The target is a 4'-phosphopantetheinyl transferase superfamily protein from Actinomycetes.

Target sequence: MSVRIGVDACDLTLLARQLQSPTAARFLSNTFTEGELQYCQGRADRLGVRWAAKEAVAKAVGSGFRGLSPQQIEIRREPGGRPWVHATTGLPWPDDAHLWEWSVSLGHETDLAIAAAIAVLPTQSSRTPLEERNSR

Starting minibinder sequence: MLELNPKTKFKNGETVEIRLPEDAAAEIKKLSPDETIKYIGKNIVAFDKDGNRIPSEVDFSPVPPSLEELIEELEAEDEQ

Predicted complex (target, then binder):
Amino acid sequence: MSVRIGVDACDLTLLARQLQSPTAARFLSNTFTEGELQYCQGRADRLGVRWAAKEAVAKAVGSGFRGLSPQQIEIRREPGGRPWVHATTGLPWPDDAHLWEWSVSLGHETDLAIAAAIAVLPTQSSRTPLEERNSR
Amino acid sequence: MLELNPKTKFKNGETVEIRLPEDAAAEIKKLSPDETIKYIGKNIVAFDKDGNRIPSEVDFSPVPPSLEELIEELEAEDEQ
């Protein structure tokens, strides 16, 4: 079993200030999905943990936001449930990371939002013959 | 309170538990965001259902853009 872990944090004071700025609407629409915006209802703590989670996922993928946009990573939560990672847009992530099995943990303390993203890669199942055959 | 010690059960029945040192919450309260990322990256460990350490790749390099950089980029675009 191969595991990737990404961790990131978000300054909630800075984020709260951005939400009051003239660029707030573009920031939100460029960064979060409609589902996330509906869930968060403008709350900086909810938005901040999701931003941190998107960064954590991008770290675990290894690409950062090169070839992977924040809107392709949706952090969902069922009522009373744990948060989870949903791949949006139908576009693949780098290295097909959208097919990896993801878990995410969110939290905040004082003025800091923190997220950890865990991915389990399918390298334990023997790779498809294509990968072994395609020794590039 | 921050809960960074999730136990996650995966489809194949495997369980992955991440752990931080017991004093992590107290330490994080004293750290800046950048220091927190480095602290967690150096101290986070993954374990399987049997308590064996799982080799993991942890990348704590900055991911551009940071929140601050993204805000600056948006402001620059609005300046025309």
């Amino acid at each position: 079993m191969s595991v990737r872990i990404g961790v990131d944090a978000c300054d909630l004071t800075l984020l709260a200030r951005q939400l009051q700025s003239p660029t707030a609407a573009r920031f939100l629409s460029n960064t979060f999905t409609e589902g996330e915006l509906q869930y968060c209802q403008g709350r900086a703590d909810r938005l901040g943990v999701r931003w941190a989670a998107k960064e954590a996922v991008a770290k675990a993928v290894g690409s950062g936001f090169r070839g992977l946009s924040p809107q392709q990573i949706e952090i969902r939560r069922e009522p009373g449930g744990r948060p989870w990672v949903h791949a949006t847009t139908g576009l693949p992530w780098p290295d097909d990371a959208h097919l990896w099995e993801w878990s995410v943990s969110l939290g905040h303390e004082t003025d800091l939002a923190i997220a950890a993203a865990i991915a389990v890669l399918p390298t334990q199942s023997s790779r498809t013959p294509l990968e072994e055959r395609n020794s590039r | 309170m921050l809960e960074l010690n999730p136990k996650t059960k995966f489809k194949n029945g495997e369980t992955v538990e991440i752990r931080l040192p017991e004093d992590a919450a107290a330490e994080i309260k004293k750290l800046s965001p950048d220091e927190t990322i480095k602290y967690i990256g150096k101290n986070i460990v993954a374990f399987d259902k049997d308590g064996n350490r799982i080799p993991s790749e942890v990348d704590f390099s900055p991911v551009p853009p940071s929140l601050e950089e993204l805000i600056e980029e948006l402001e620059a675009e609005d300046e025309q």

Every structure and binding effect described here is a computational prediction, not a measurement.

## Variant 1: M1E/I44T

Q: Does M1E/I44T strengthen binding to the target?

A: No, predicted binding stays about the same, so the starting design is kept. Binder Met1 only grazes target Glu109, and the new glutamate sits just as loosely by target His108 and Glu109. In another binder loop, Ile44 rests against target Ile5, whereas the smaller, more polar Thr44 merely brushes target Val7.

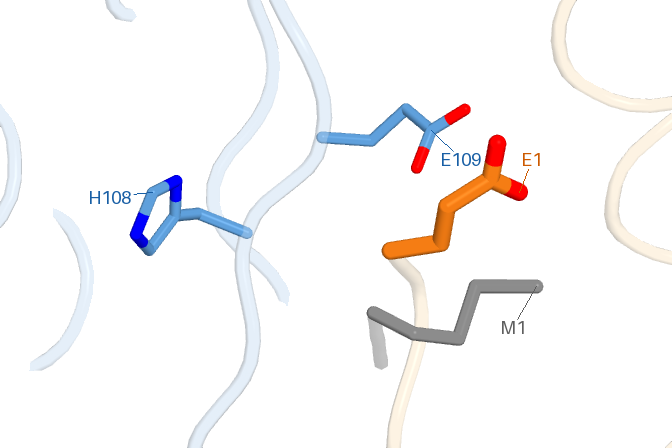
M1E is shown with target His108 and Glu109, with the old side chain in gray, the new one in orange and target residues in blue. Throughout, dashed lines are the polar contacts of just the one model drawn; the description keeps to bonds found in a majority of the models.

## Variant 2: E68S

Q: Good or bad for binding: E68S?

A: Neither good nor bad in the prediction, and the change is dropped. Glu68, in the binder's third helix, lies against target Leu14, which the shorter serine hardly reaches. That contact seems to contribute little.

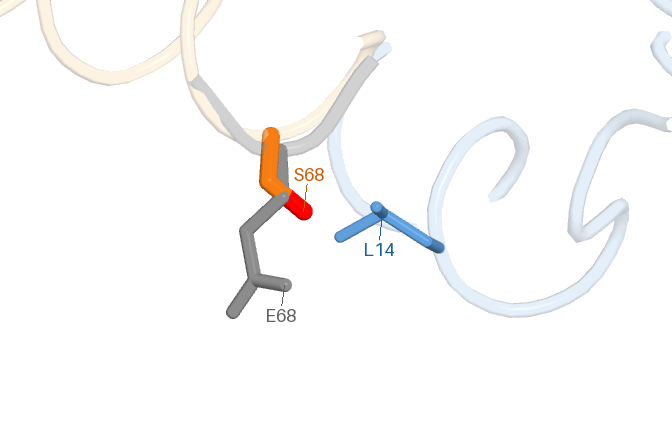
E68S is shown with target Leu14.

## Variant 3: K9R

Q: Is it true that K9R would leave binding unaffected?

A: Yes, predicted binding is essentially unaffected, and Lys9 stays. The change preserves a positive charge in the binder's first strand, where neither side chain makes a lasting contact with the target.

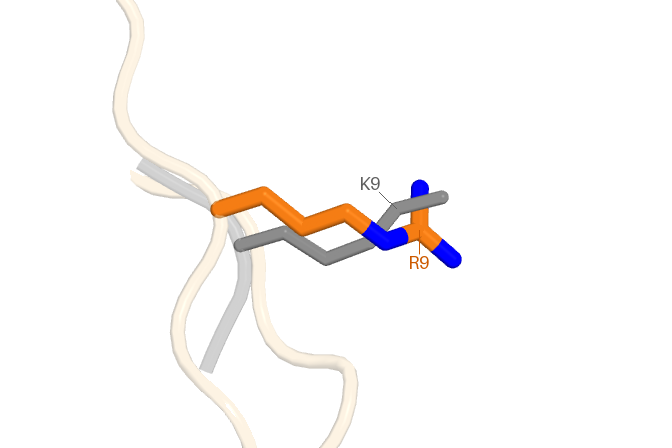
K9R is shown with no target residue close enough to draw.

## Variant 4: E75A

Q: Does E75A strengthen binding?

A: No, computed binding stays about the same, and the change is set aside. In the binder's third helix, Glu75 and its alanine replacement both just skim target Thr23, so there is apparently little to lose.

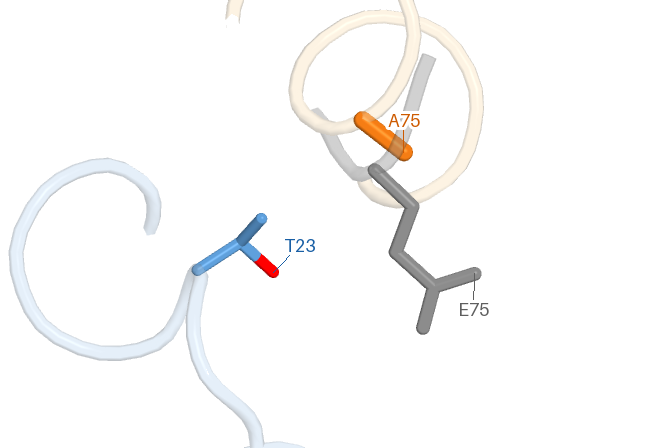
E75A is shown beside target Thr23.

## Variant 5: E57P

Q: Good or bad for binding: E57P?

A: Neither, as modelled, so the starting design remains the best design so far. Glu57, in the binder's fourth strand, forms backbone hydrogen bonds with target Val3 and Ile5 and a salt bridge with target Arg4. Proline has neither a charge nor a backbone NH, and of those bonds it keeps only the one to Ile5, against which it also packs. The salt bridge therefore looks dispensable.

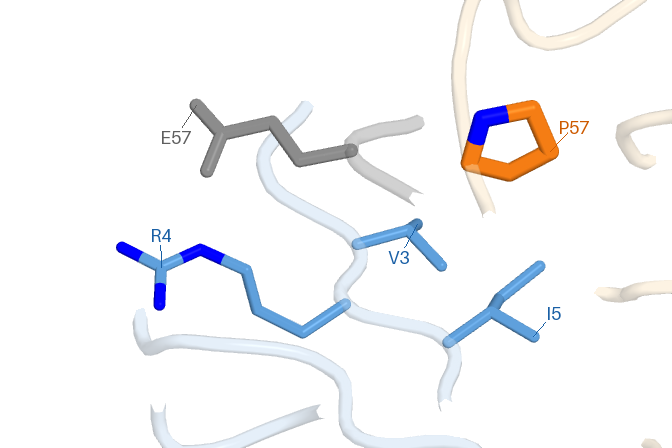
E57P is shown with target Val3, Arg4 and Ile5.

## Variant 6: P6Y/E57R

Q: Is it true that P6Y/E57R would leave binding unaffected?

A: No, binding is predicted to rise, and both changes are carried forward. Pro6, in the binder's first strand, scarcely reaches target Ser105. Tyr6 lies across target Ser103, Ser105 and Ile118 and hydrogen-bonds to Ser103, while binder Leu4 also settles against Ser105.

Binder Arg57 keeps the backbone bonds to target Val3 and Ile5, but trades the salt bridge for packing against the like-charged target Arg4. Tyrosine, with its broad ring and polar tip, seems the likelier source of the gain, though neither change is tested alone.

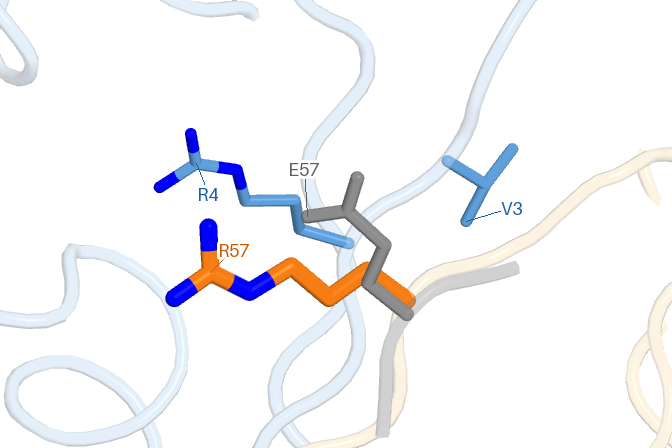
E57R is shown with target Val3 and Arg4.

## Variant 7: D59K

Q: Does D59K strengthen binding?

A: No, predicted binding gets weaker, and the change is not kept. Asp59, in the binder's fourth strand, pairs its backbone with target Ile5 and Val7 and rests against target Lys59. The new lysine loses these contacts and meets target Gly62 instead. Swapping a negative charge for a positive one beside a target lysine may be unfavorable in this design.

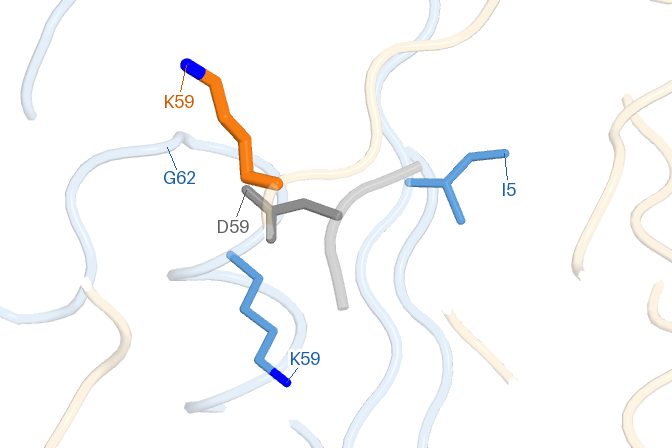
Binder change D59K is shown with target Ile5, Lys59 and Gly62.

## Variant 8: P33V

Q: Good or bad for binding: P33V?

A: Good, according to the prediction, and this becomes the best design so far. Pro33, in the binder's second helix, packs only against target Leu112. Valine keeps that contact and adds target Ala9 and Asp11, suggesting that its compact, branched side chain fits this strand surface more fully. Binder Met1 also gains a backbone hydrogen bond with target His108.

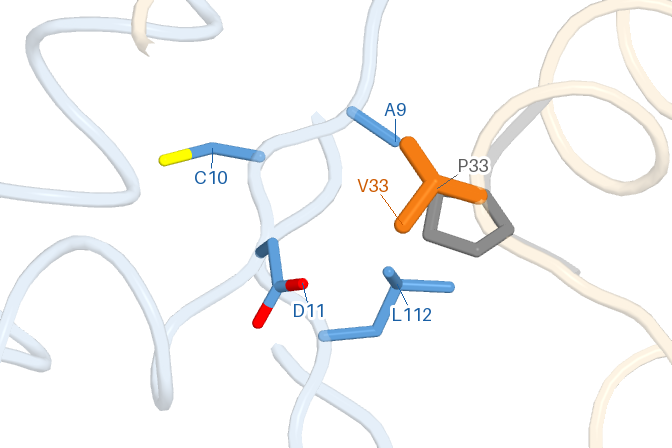
P33V is shown with target Ala9, Cys10, Asp11 and Leu112.

## Variant 9: S56A

Q: Is it true that S56A would leave binding unaffected?

A: No, binding is expected to rise, and Ala56 is carried forward. Ser56, in the loop before the binder's fourth strand, touches target Val3, while alanine contacts both Val3 and target Ile5. Removing a polar hydroxyl probably suits these two hydrophobic neighbors.

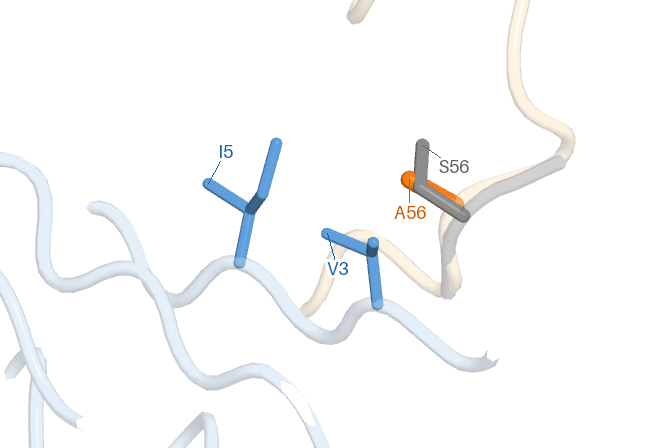
S56A is shown beside target Val3 and Ile5.

## Variant 10: D59K

Q: With Val33 and Ala56 now in the binder, does D59K strengthen binding?

A: No, modelled binding again gets weaker, and Asp59 stays. This time the lysine preserves the backbone bonds to target Ile5 and Val7 and the contact with target Lys59, so broken strand pairing cannot explain both results. Charge repulsion remains a possibility. Elsewhere, binder Arg57 and Val63 lose their packing against target Arg4 and Phe65, respectively.

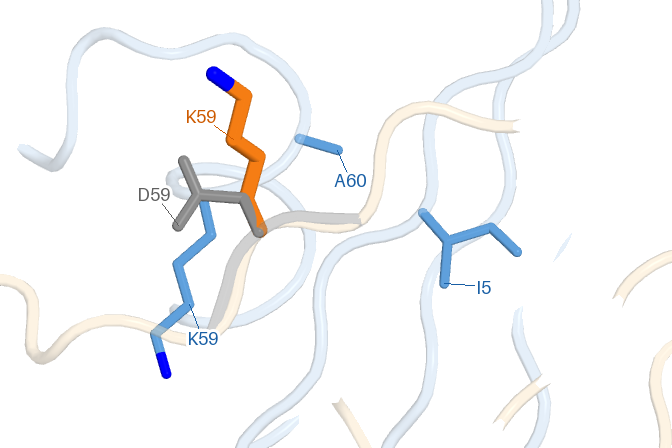
Binder change D59K is shown with target Ile5, Lys59 and Ala60.

## Variant 11: F60W/E77Q

Q: Good or bad for binding: F60W/E77Q?

A: Neither good nor bad, as computed, and the pair is dropped. Binder loop residue Phe60 lightly touches target Val7 and Lys59, whereas Trp60 hydrogen-bonds to that lysine through its backbone. In the binder's third helix, Gln77 replaces the salt bridge from Glu77 to target Arg26 with a hydrogen bond. The two effects may both be small, or they may cancel.

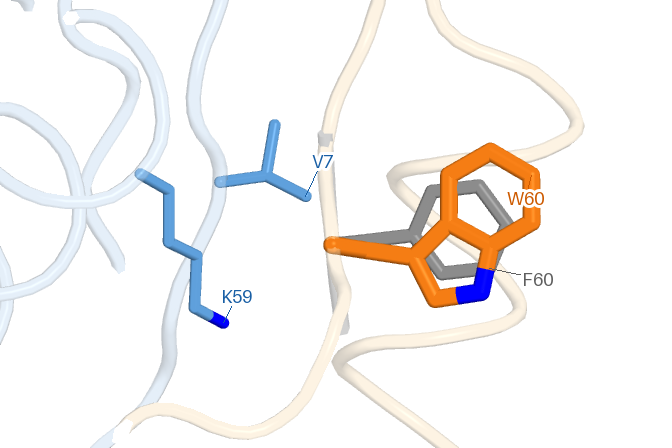
F60W is shown with target Val7 and Lys59.

## Variant 12: I37T

Q: Is it true that I37T would leave binding unaffected?

A: Yes, predicted binding is essentially unaffected, so the best design so far stands. Ile37, in the binder's second helix, sits against target Asp8 and Ala9. Threonine instead hydrogen-bonds to the backbone of Ala9, in what looks like an even trade of packing for a polar contact.

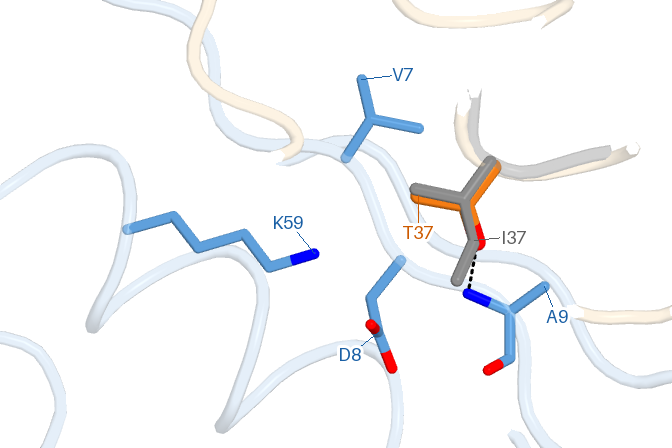
I37T is shown with target Val7, Asp8, Ala9 and Lys59.

## Variant 13: I37T/D59K/F60H

Q: Does I37T/D59K/F60H strengthen binding?

A: Yes, it strengthens predicted binding, and all three changes are carried forward. Binder Thr37 again bonds to the backbone of target Ala9 and now also packs against target Val7. Binder Lys59 retains the aspartate's strand pairing, and binder His60 makes a backbone hydrogen bond to target Lys59 that phenylalanine lacks. Farther away, binder Leu2 gains contacts with target His108 and Leu112.

Alone, I37T is predicted to be neutral and D59K harmful, while F60H is never tested separately. Histidine may supply the gain, or the changes may depend on one another.

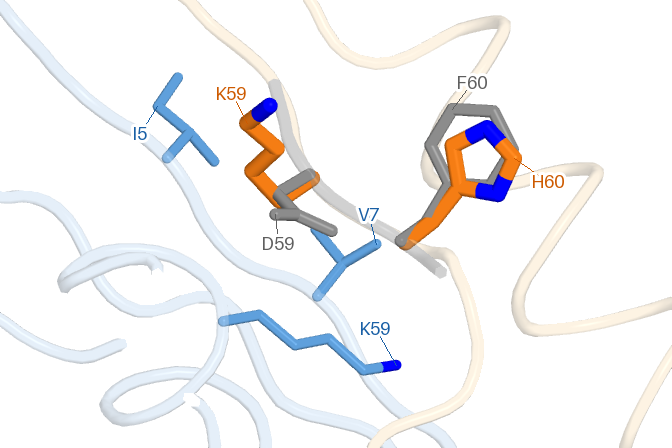
Binder changes D59K/F60H are shown with target Ile5, Val7 and Lys59.

## Variant 14: D48S

Q: Good or bad for binding: D48S?

A: Bad, with a large predicted loss, so Asp48 stays. Neither aspartate nor serine at this binder loop position holds a steady contact with the target, so direct contacts do not explain the result. Elsewhere, binder Leu2, Tyr6 and Val33 lose packing against target Leu112, Ser103 and Cys10, respectively. Aspartates often stabilize turns, and this one may help hold the binder in shape.

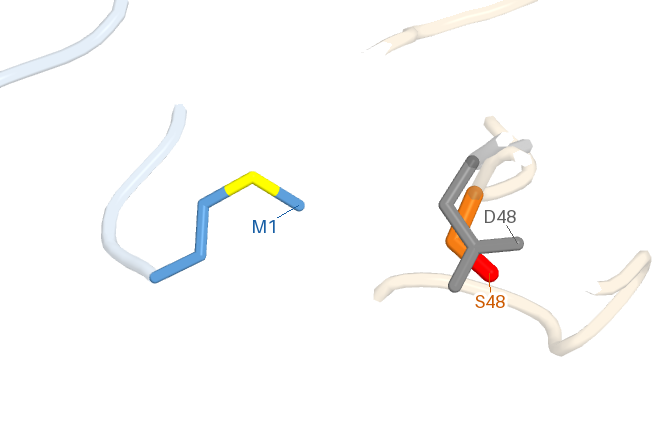
D48S is shown with target Met1.

## Variant 15: F10L/I18F/K59R

Q: Is it true that F10L/I18F/K59R would leave binding unaffected?

A: No, binding is predicted to drop sharply, and none of the changes is kept. Phe10, in the binder's first strand, covers target Glu101, Trp102, Ser103 and Val120. The smaller leucine gives up Trp102 and Ser103 and picks up target Met1. In the binder's second strand, Phe18 keeps isoleucine's contact with target Ile118 and adds target Ile5.

Binder Arg59 makes the same contacts as the lysine it replaces, while binder Leu2 comes away from target His108, Glu109 and Leu112. Lost aromatic coverage or crowding by Phe18 could be responsible, but this variant cannot separate the three changes.

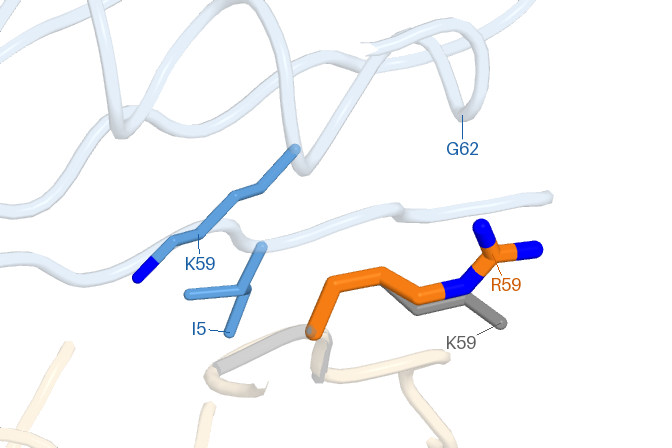
Binder change K59R is shown with target Ile5, Lys59 and Gly62.

## Variant 16: E68A

Q: Does E68A strengthen binding?

A: No, computed binding stays about the same, and binder Glu68 remains. Like serine before it, alanine gives up most of the contact with target Leu14. Both results suggest that this helix position does not need a long or charged side chain.

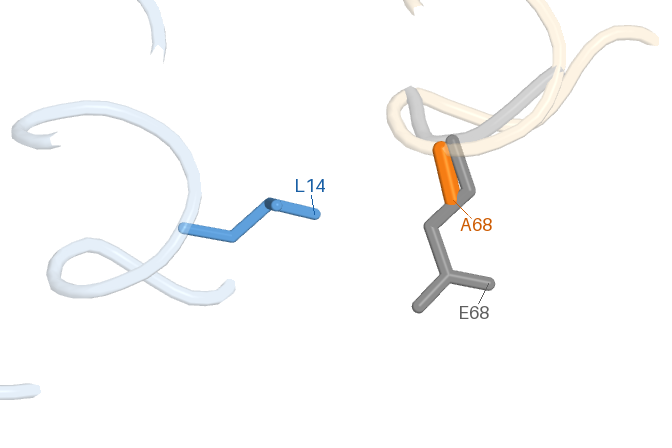
E68A is shown beside target Leu14.

## Variant 17: V33Q/E68D

Q: Good or bad for binding: V33Q/E68D?

A: Bad, with far weaker predicted binding, and the pair is discarded. Binder Val33 packs against target Ala9, Cys10 and Asp11, whereas the longer, polar glutamine offers only a hydrogen bond to the Ala9 backbone. Binder Asp68 loses touch with target Leu14. Since serine and alanine are tolerated there, V33Q is the likelier cause, although aspartate is a poor helix former and may contribute.

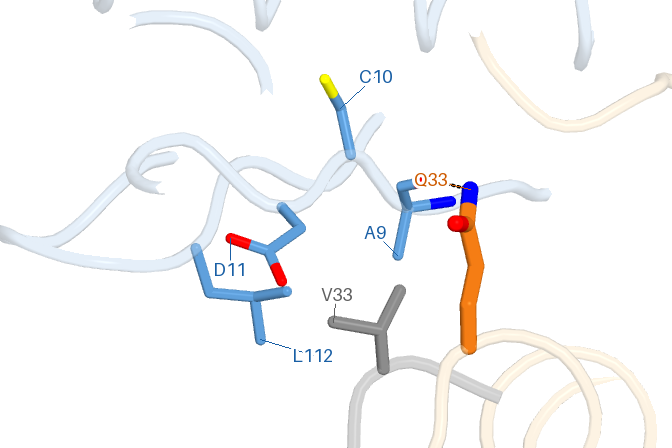
V33Q is shown with target Ala9, Cys10, Asp11 and Leu112.

## Variant 18: V33P

Q: Is it true that V33P would leave binding unaffected?

A: No, modelled binding drops steeply, and binder Val33 stays. Restoring the original proline keeps the contact with target Asp11 and adds target Leu112, but gives up target Ala9 and Cys10. Binder Leu4 also loses its hold on target Ser105 and Leu106. This single change agrees with variant 8 and suggests that valine helps seat the binder's N-terminal segment as well.

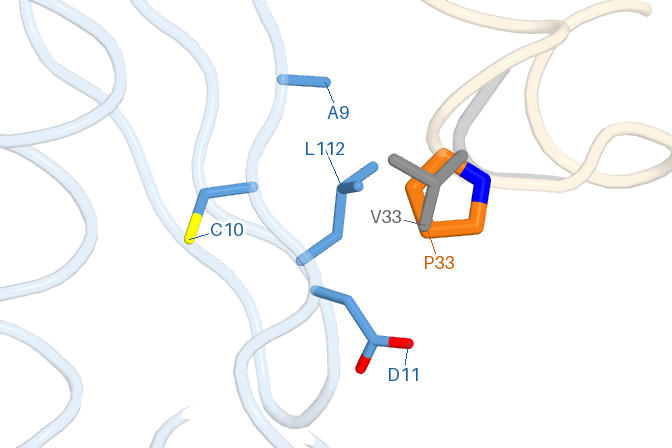
V33P is shown with target Ala9, Cys10, Asp11 and Leu112.

## What the predictions favor

The best design overall is variant 13, which carries P6Y/P33V/I37T/S56A/E57R/D59K/F60H and is predicted to bind far better than the starting design.

Final sequence: MLELNYKTKFKNGETVEIRLPEDAAAEIKKLSVDETTKYIGKNIVAFDKDGNRIPARVKHSPVPPSLEELIEELEAEDEQ

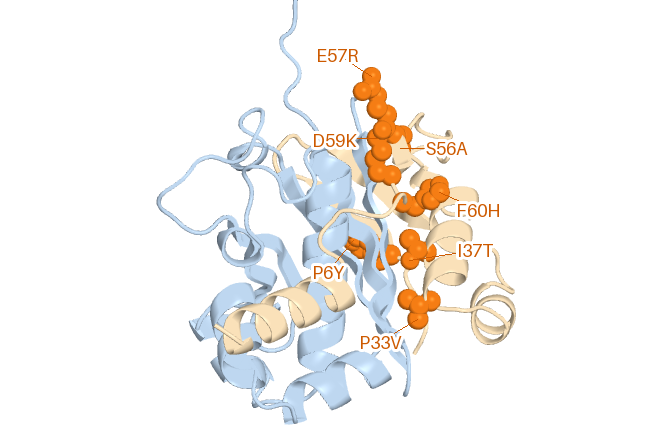
The final complex is shown with the target in pale blue, the binder in pale orange and the side chains that differ from the start as orange spheres.

The predictions favor a binder that pairs a strand with target Val3, Ile5 and Val7 through the backbone of binder positions 57 and 59, then covers the neighboring target strands with well-fitted side chains. The clearest preferences are for compact nonpolar binder residues: valine at 33, against target Ala9 to Asp11, and alanine at 56, against target Val3 and Ile5. Aromatic binder residues Tyr6 and Phe10 appear to suit the surface around target Ser103, though that evidence comes from combined changes. Binder Thr37, Lys59 and His60 are supported only as a set.

Binder Leu2 and Leu4 add hydrophobic packing around target Ile114. Binder Leu67, Leu70, Ile71 and Leu74 cover the target helices bearing Leu14, Phe27 and Trp51, and binder Asp78 forms a salt bridge with target Arg26. None of these binder positions is varied, so their roles rest on the modelled structure alone.

The predictions argue against proline at binder position 33, and probably glutamine too. They also disfavor D59K on its own, the F10L/I18F/K59R combination, and serine in place of binder Asp48, even though that residue has no steady target contact. The changes tried at binder positions 1, 9, 44, 68, 75 and 77 bring no predicted gain.